Researcher: What is the target, and what are we starting from?

Modeller: The target is an anti-sigma factor antagonist from Gemmatimonadota, possibly one domain of it. Proteins of this family help control transcription by binding anti-sigma factors. The binder is a nanobody. Residues are counted straight along each chain, not by an antibody scheme.

Target sequence: MNVETSVSGTTAVATVSGRVDSANAKDFDQALRAIIDQGVSGLVVDCSGLKYMSSAGLRVLLIAIRKTNAAGGGLALCRVPEHIREVLEVSGFVRLTKVFDTPEDAQASFSG

Starting binder sequence: EVQLVESGGGLVQAGGSLRLSCVASGITDDDGFLAWYRQPPGNERDWVATIFGDLTAYADSVKGRFTVSRDNAKNTLYLQMNSLEPEDTATYYCWDVFNQIWGQGTLVTVSS

The predicted pose of the binder on its target:
Amino acid sequence: MNVETSVSGTTAVATVSGRVDSANAKDFDQALRAIIDQGVSGLVVDCSGLKYMSSAGLRVLLIAIRKTNAAGGGLALCRVPEHIREVLEVSGFVRLTKVFDTPEDAQASFSG
Amino acid sequence: EVQLVESGGGLVQAGGSLRLSCVASGITDDDGFLAWYRQPPGNERDWVATIFGDLTAYADSVKGRFTVSRDNAKNTLYLQMNSLEPEDTATYYCWDVFNQIWGQGTLVTVSS
């Protein structure tokens, strides 16, 4: 699992690749927290390279939603592969955040 | 093993109120990802409300009338239902997303 970050102002795009499971969920959490702690309030999570997401990974995303909301912004997903989108829909995760087709649309959602 | 038990259902007049409880037993997470669903007679199970910590979401049909909450000390999920309508008649279920466990349900009947 790898997280590449691009920050622009108070908005960042975190591109996640590989598998997120219970073995590495702590590393995933630390990566997202580090971005948010830099003063980022709008966080886009780009899922284009994501191959697997466990419930441990969903928990990390939910915590990040809470932290970005507290910072006055929010969290959005983009480029979610079909098999990952199914997991997000079945769990009800999509009821708590927005999903976009492109990182550009997700970033625009924070410009308000 | 996590088990969920709903209670508080019954017969109520239109315009009335009920509070449903869902008690969790076994190993649970303080930030559990929990939801209420309902199944009207002869219909599919419909989503009602979701909670994760301070994050909540509601179906449009219940917004402003229903409130989901959680008492972590009692491992109990609540659904406060106000201004009940006959269309709210259903068996209500709680759902633990991370453990993928349903409760057995509690019947709510709203008479006109």

Every structure and every binding outcome discussed here is computed; none is an experimental finding.

Researcher: How does the starting design sit?

Modeller: In the model, it covers a surface where greasy residues (Leu62, Phe93, Leu96) lie among three arginines: Arg59, Arg66 and Arg95. From the binder's CDR1, Asp29 and Asp31 form salt bridges with Arg59 and Arg66 respectively, and Phe33 packs against Leu62, Ser91, Phe93 and Leu96. In CDR2, Phe52 and Leu55 cover Arg66 and its greasy neighbours, while Asp54 pairs with Arg66. In CDR3, Val97 meets Ser91 and Phe98 sits on Ser55, Arg59 and Leu62.

Researcher: The first candidate is Thr50Met/Val97Ser. Binder Thr50 packs on target Leu96, and Val97 on Ser91. Is it expected to be affinity-enhancing or affinity-reducing?

Modeller: Expected to be reducing, by a large margin, so the starting design remains the current lead. The model finds no reliable placement for this candidate, so new contacts can't be read. Serine's smaller, more polar side chain may give up packing at Ser91, but the two edits aren't separated.

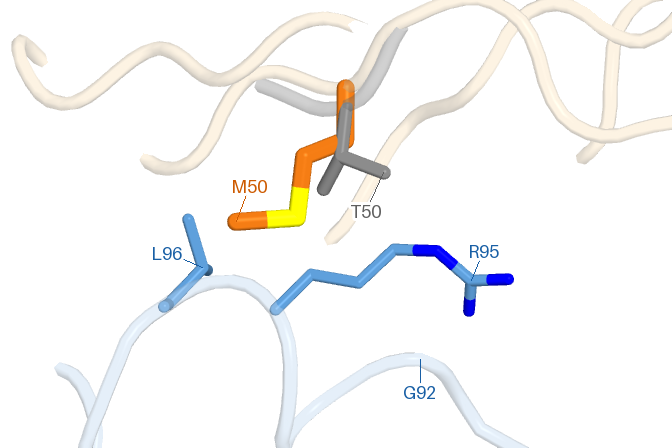
Thr50Met near target residues Gly92, Arg95 and Leu96, laid onto the earlier design's pose; old side chain gray, new one orange, target residues blue. In every panel, a dashed line is a polar contact in that particular model; the description keeps to bonds found in a majority of the models.

Researcher: Next, Phe33Tyr/Thr56Ile/Ala57Gly. Phe33 packs on Leu62, Ser91, Phe93 and Leu96, Thr56 only grazes Leu96, and Ala57 packs on Arg95. Stronger binder, weaker binder, or no change?

Modeller: Weaker binder, the predictions say, and the lead stays. Tyr33 keeps Leu62 and Leu96, and its side chain hydrogen-bonds to the backbone of Ser91 and Phe93. Ile56 still only grazes Leu96, Gly57 has just marginal contact with Arg95 and Leu96, and binder Asp31 loses its backbone hydrogen bond to Arg59. The added hydroxyl may suit this greasy spot poorly, though the other edits could share the blame.

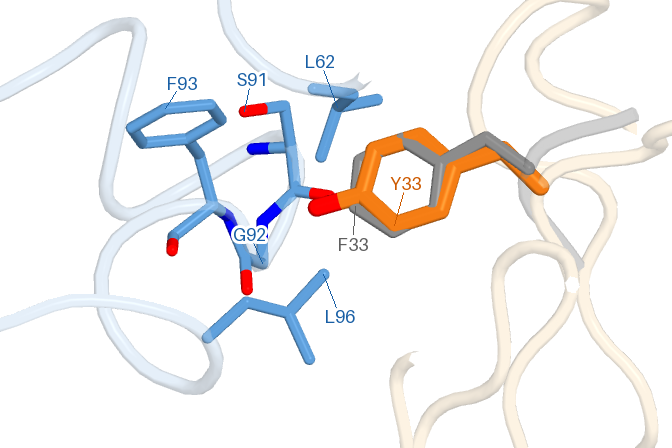
Phe33Tyr beside target residues Leu62, Ser91, Gly92, Phe93 and Leu96.

Researcher: Now Phe52Tyr/Leu55Phe/Phe98Leu. Phe52 covers Leu62, Ile63 and Arg66; Leu55 covers Ile65, Arg66 and Leu96; Phe98 covers Ser55, Arg59 and Leu62. Does it raise predicted binding?

Modeller: It doesn't; it lowers it greatly in the predictions, and the lead is unchanged. The model can't place this candidate dependably. Three packing residues change size or shape together, so a poorer fit is a reasonable guess, but nothing shows which edit matters.

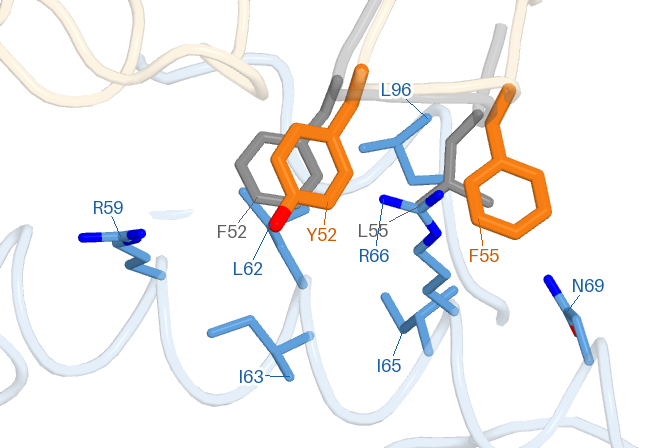
Leu55Phe and Phe52Tyr near target residues Arg59, Leu62, Ile63, Ile65, Arg66, Asn69 and Leu96.

Researcher: Phe52Tyr/Gly53Leu/Ala57Gly brings back two edits we have seen. Gly53 only grazes Arg66; Phe52 and Ala57 make the contacts already described. Weaker or stronger, by prediction?

Modeller: Stronger, and it becomes the current lead. Tyr52 keeps Leu62 and Arg66 but drops Ile63, Leu53 now packs on Arg66, and Gly57 only brushes Arg95 and Leu96. Elsewhere, the Tyr37 side chain hydrogen-bonds to the backbone of Val90, and Trp95 packs on Val90 and Ser91. Asp31 loses its backbone hydrogen bond to Arg59 and its salt bridge with Arg66. Leucine's larger side chain probably helps by covering Arg66, but the gain belongs to the set.

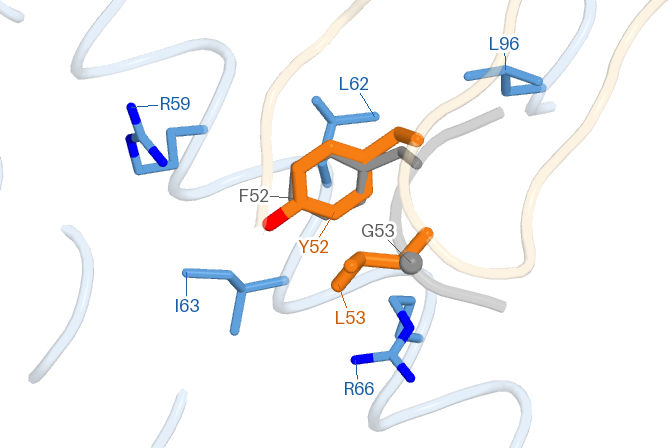
Phe52Tyr and Gly53Leu near target residues Arg59, Leu62, Ile63, Arg66 and Leu96.

Researcher: On that lead, take Leu53Lys/Asp54Ile/Leu55Phe. Leu53 packs on Arg66, Asp54 forms a salt bridge with it, and Leu55 packs on Ile65, Arg66 and Leu96. Is the change expected to enhance affinity or reduce it?

Modeller: Expected to be reducing, and strongly; the lead holds. No trustworthy pose emerges. The likely trouble is charge: the candidate adds a positive lysine and removes a negative aspartate close to a positive arginine. Leu55Phe may contribute too.

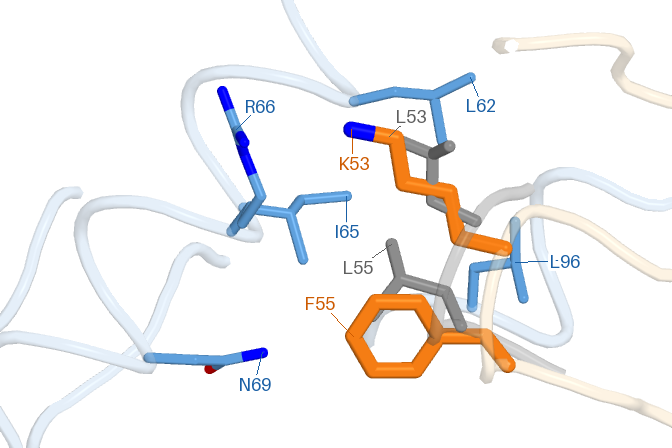
Leu55Phe and Leu53Lys near target residues Leu62, Ile65, Arg66, Asn69 and Leu96.

Researcher: Then Gly32Ala/Asp54Glu/Thr56Ile. Gly32 has no steady contact, Asp54 has its salt bridge with Arg66, and Thr56 grazes Leu96. Which bin: stronger, weaker, or no change?

Modeller: Stronger binder, as predicted, and the new current lead. Glu54 keeps the salt bridge and also packs on Arg66. Ala32 still has no steady contact, and Ile56 still only grazes Leu96. Glutamate's extra length may let it cover more of the arginine while keeping the charge, but the edits weren't tried singly.

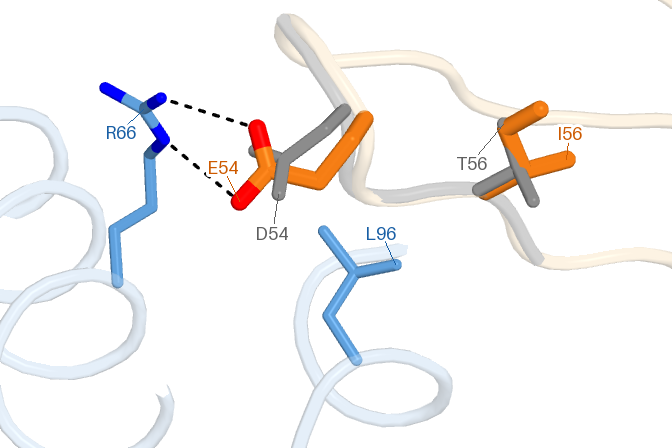
Asp54Glu and Thr56Ile near target residues Arg66 and Leu96.

Researcher: Next comes Gly57Arg/Tyr58Glu/Phe98Leu. Gly57 brushes Arg95 and Leu96, the backbone of Tyr58 hydrogen-bonds to Arg95, and Phe98 now packs on Arg59 and Leu62. Does this raise predicted binding?

Modeller: It doesn't; the predicted loss is large, and the lead stays. Arg57 packs on Arg95, Glu58 has no steady contact, and Leu98 packs on Leu58, Arg59 and Leu62. Lost are Phe33's and Trp47's packing on Ser91 and Gly92, and the Thr50 side chain's hydrogen bond to the Ser91 backbone. Setting arginine against arginine is a plausible cost; Leu98 itself keeps good contacts.

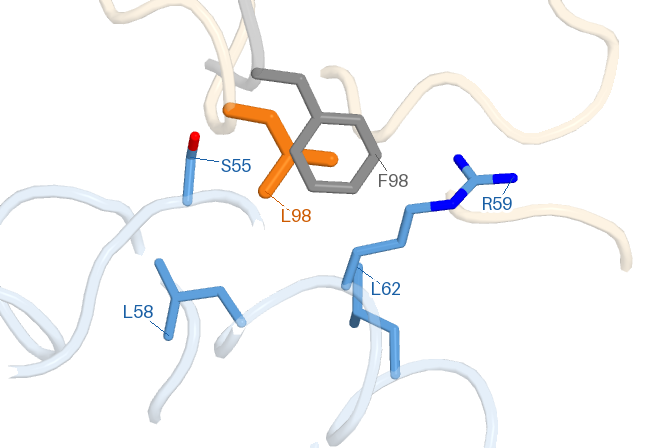
Phe98Leu near target residues Ser55, Leu58, Arg59 and Leu62.

Researcher: What about Phe33Val/Tyr58Arg? Phe33 still packs on Leu62, Ser91, Phe93 and Leu96, and Tyr58 still has its backbone bond to Arg95. Weaker or stronger?

Modeller: Weaker, by a wide predicted margin; no change of lead. The model offers no clear pose. Valine is smaller than phenylalanine and probably fills the greasy site less well, while Tyr58Arg brings another positive charge towards Arg95. Either could matter.

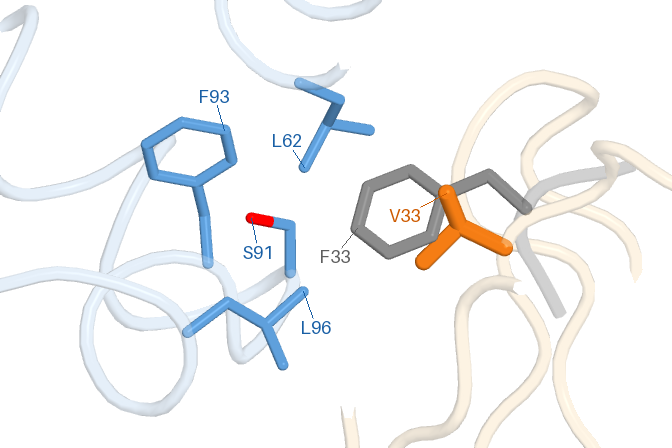
Phe33Val near target residues Leu62, Ser91, Phe93 and Leu96.

Researcher: Consider Phe33Tyr/Glu54Leu/Phe98Ile. Phe33 and Phe98 make the contacts already given, and Glu54 both packs on Arg66 and forms a salt bridge with it. Affinity-enhancing or affinity-reducing?

Modeller: Expected to be reducing, by a large margin, so the lead survives. Its placement is too uncertain to read contacts from. Leucine can't supply the negative charge that pairs with Arg66, which is a likely part of the loss, alongside the two aromatic edits.

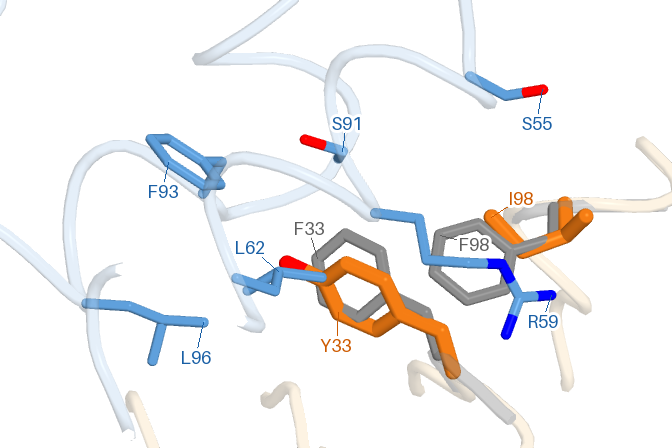
Phe33Tyr and Phe98Ile near target residues Ser55, Arg59, Leu62, Ser91, Phe93 and Leu96, laid onto the earlier design's pose.

Researcher: Sort Asp31Ala/Phe33Trp/Glu54Lys. In the lead, Asp31 forms a salt bridge with Arg59; Phe33 and Glu54 are as before.

Modeller: Weaker binder, with a large predicted drop, and the lead remains. Again, the model settles on no pose. Two acids facing arginines disappear, and one becomes a lysine, so charge is the probable problem. Whether tryptophan is also too big can't be told here.

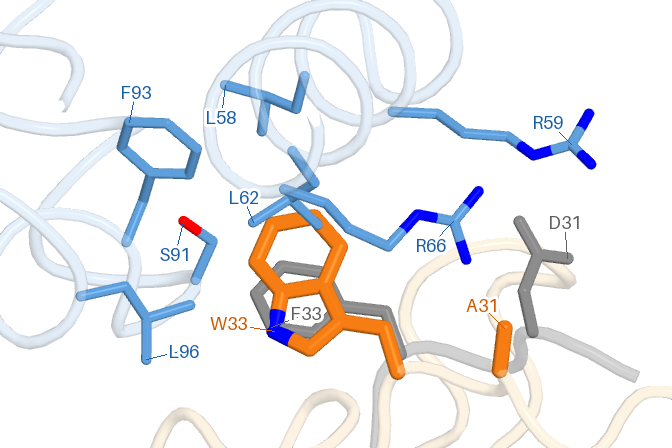
Phe33Trp and Asp31Ala near target residues Leu58, Arg59, Leu62, Arg66, Ser91, Phe93 and Leu96.

Researcher: Leu53Asp/Gly57Gln puts an acid by Arg66. Leu53 packs on that arginine, and Gly57 brushes Arg95 and Leu96. Does predicted binding rise?

Modeller: It doesn't; it falls far, and the lead is kept. Yet Asp53 packs on Arg66 and forms a salt bridge with it, and Gln57 packs on Leu96. Phe33 loses Ser91, Trp47 loses Gly92, and the Tyr37 side chain loses its hydrogen bond to the Val90 backbone. Those losses may contribute, but the contacts don't fully explain so large a drop.

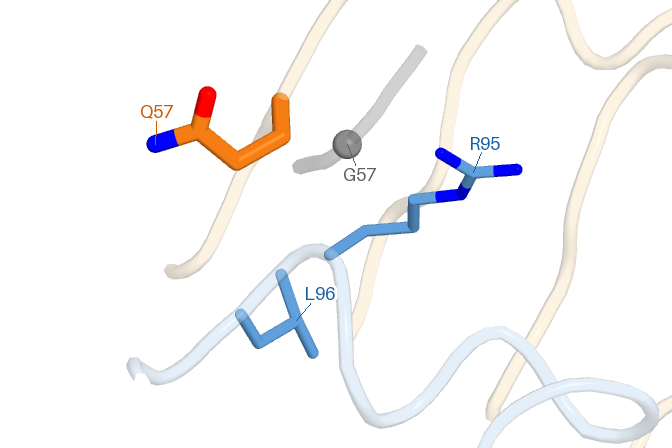
Gly57Gln near target residues Arg95 and Leu96.

Researcher: And Ala59Tyr/Val97Thr/Phe98Asp? Ala59 barely reaches Arg95, Val97 packs on Ser91, and Phe98 on Arg59 and Leu62. Stronger or weaker?

Modeller: Weaker, and much so in the predictions; the lead stands. Asp98 gains a salt bridge with Arg59 but gives up the packing on Leu62. Thr97 only skims Ser55, and Tyr59 has no steady contact. Asp31 gains a backbone hydrogen bond to Arg59 and Trp47 packs on Ser91, while Asp29 loses its salt bridge with Arg59 and Phe33 loses Ser91 and Phe93. Trading a large aromatic for a small charged residue probably costs greasy contact.

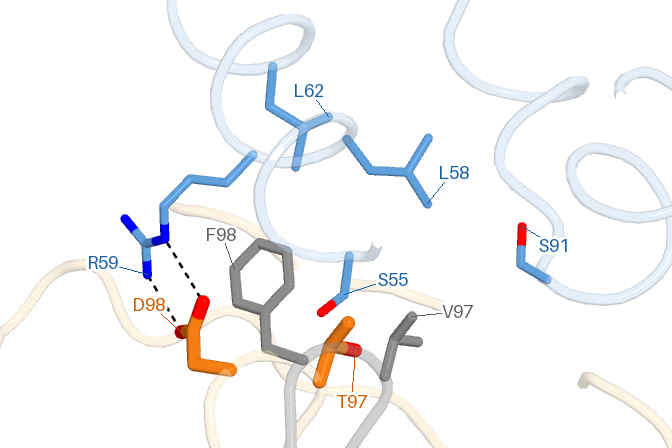
Phe98Asp and Val97Thr near target residues Ser55, Leu58, Arg59, Leu62 and Ser91.

Researcher: Now Asp31Asn/Phe33Leu/Leu53Gly. These touch Arg59, the Leu62–Phe93–Leu96 site with Ser91, and Arg66. Enhancing or reducing?

Modeller: Expected to be reducing, again by a large margin; the lead doesn't move. Asn31 has only a backbone hydrogen bond to Arg59, Leu33 packs on Leu62 alone, and Gly53 merely grazes Arg66. Phe98 gains Ser55 and Leu58. Lost charge and lost bulk both look like plausible causes, and they can't be separated.

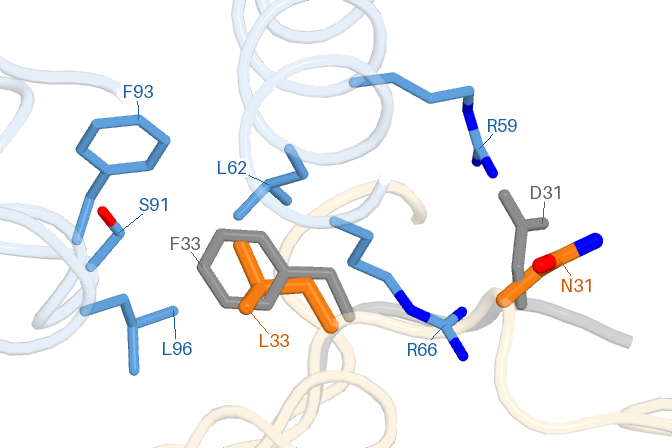
Phe33Leu and Asp31Asn near target residues Arg59, Leu62, Arg66, Ser91, Phe93 and Leu96.

Researcher: Leu53Ile/Val97Ile swaps one greasy residue for another at two places. Leu53 packs on Arg66 and Val97 on Ser91. Which bin?

Modeller: Stronger binder, by prediction, and this is the new current lead. Ile53 still packs on Arg66 and Ile97 on Ser91, while Trp95 loses its packing on Ser91. Isoleucine's extra bulk over valine may help at position 97, but the contact list barely changes and doesn't really explain the gain.

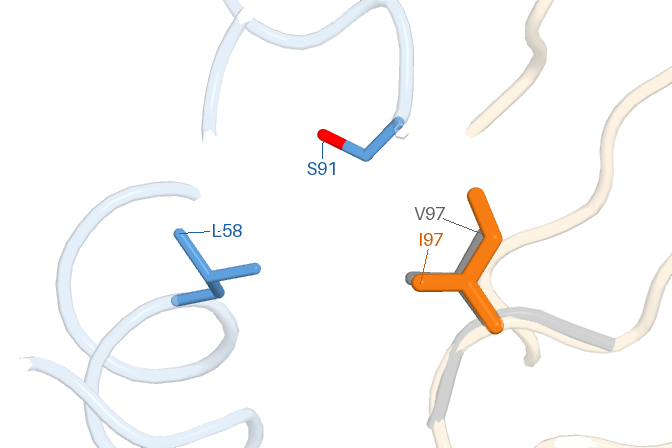
Val97Ile near target residues Leu58 and Ser91.

Researcher: From there, Tyr52Val/Ile97His. Tyr52 packs on Leu62 and Arg66, Ile97 on Ser91. Does it raise predicted binding?

Modeller: It doesn't; it lowers it by a large margin, and the lead stays. The pose is unresolved. Valine is smaller than tyrosine and lacks its aromatic ring, so weaker cover over Leu62 and Arg66 is likely, with histidine's polarity a second suspect.

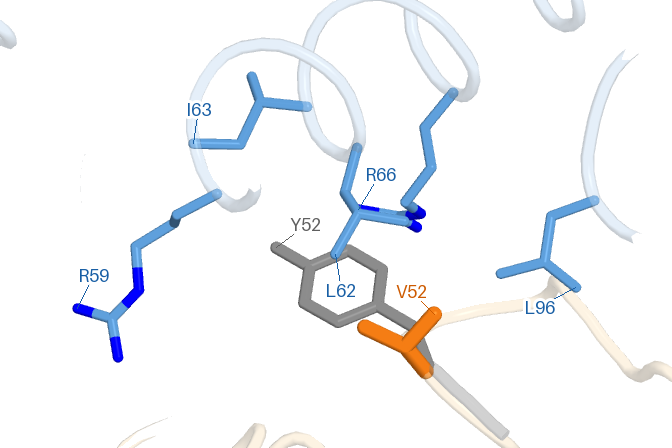
Tyr52Val near target residues Arg59, Leu62, Ile63, Arg66 and Leu96, laid onto the earlier design's pose.

Researcher: Phe33Gln/Thr50Gln/Ile53Pro, then. Phe33 fills its usual site, the Thr50 side chain hydrogen-bonds to the Ser91 backbone while packing on Gly92, and Ile53 packs on Arg66. Weaker or stronger?

Modeller: Weaker, with a large predicted loss and no change of lead. No firm pose comes out. Polar glutamine in place of phenylalanine probably suits the greasy site badly, but all three positions had contacts to lose.

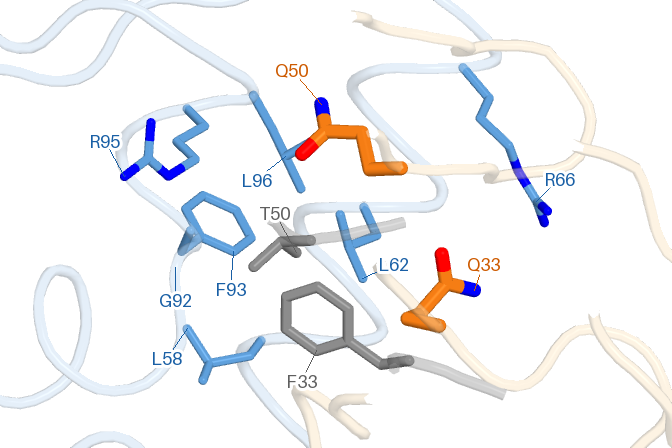
Phe33Gln and Thr50Gln near target residues Leu58, Leu62, Arg66, Gly92, Phe93, Arg95 and Leu96.

Researcher: Try Thr50Asn/Ile53Asp/Ala59Lys. Thr50 and Ile53 are as just described, and Ala59 barely reaches Arg95. Is affinity expected to go up or down?

Modeller: Expected to be reducing, by a large margin; the lead is retained. The Asn50 side chain hydrogen-bonds to the backbone of Ser91 and Gly92 and packs on Leu96, and Asp53 packs on Arg66 with a salt bridge. Lys59 stays at the margin of Arg95, where like charges may repel. On contacts alone, this drop is unexpected.

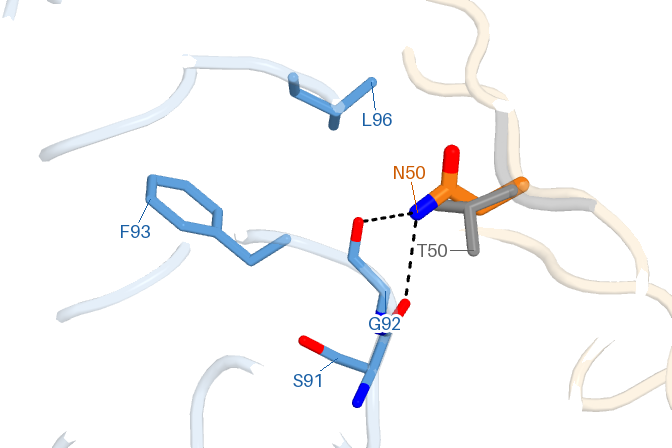
Thr50Asn near target residues Ser91, Gly92, Phe93 and Leu96.

Researcher: So which design is best overall?

Modeller: The lead set by Leu53Ile/Val97Ile. It is predicted to be far better than the start, and its modelled interface is confident. It carries Gly32Ala, Phe52Tyr, Gly53Ile, Asp54Glu, Thr56Ile, Ala57Gly and Val97Ile.

Final binder sequence: EVQLVESGGGLVQAGGSLRLSCVASGITDDDAFLAWYRQPPGNERDWVATIYIELIGYADSVKGRFTVSRDNAKNTLYLQMNSLEPEDTATYYCWDIFNQIWGQGTLVTVSS

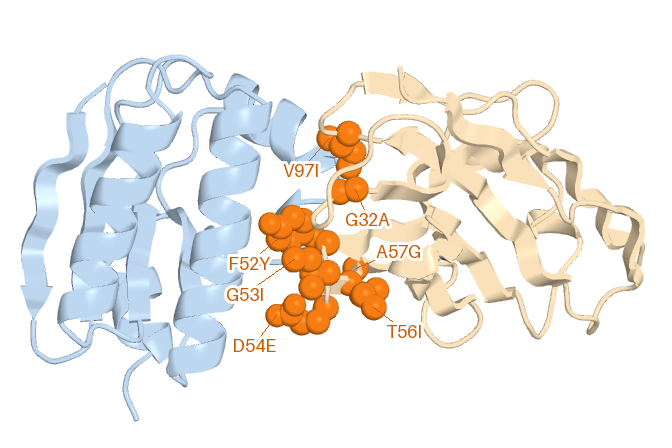
The whole final complex, target pale blue and binder pale orange, with side chains that differ from the start shown as orange spheres.

Researcher: What does this target want from a binder?

Modeller: The predictions favor large greasy side chains between well-placed acids. Position 33 should stay phenylalanine: tyrosine, valine, tryptophan, leucine and glutamine all appear only in losing sets. Phe98 likewise has no successful replacement among leucine, isoleucine and aspartate, and Leu55 does poorly in both sets that make it phenylalanine. Position 97 favors isoleucine or valine over serine, threonine or histidine.

Around Arg66, the predictions favor tyrosine at 52, a greasy leucine or isoleucine at 53, and an acid at 54, with glutamate in the best design. An acid at 53 fares badly twice, despite its salt bridge, so an extra ionic contact is no guarantee. Asp31, facing Arg59, is also worth keeping, as is Thr50, which meets the Ser91 backbone.

Near Arg95, avoid adding positive charge at 57, 58 or 59. Glycine at 57 is in the best design, though it also appears in one weaker set. Nearly all of this comes from edits made together, so these are leanings for each position, not proofs.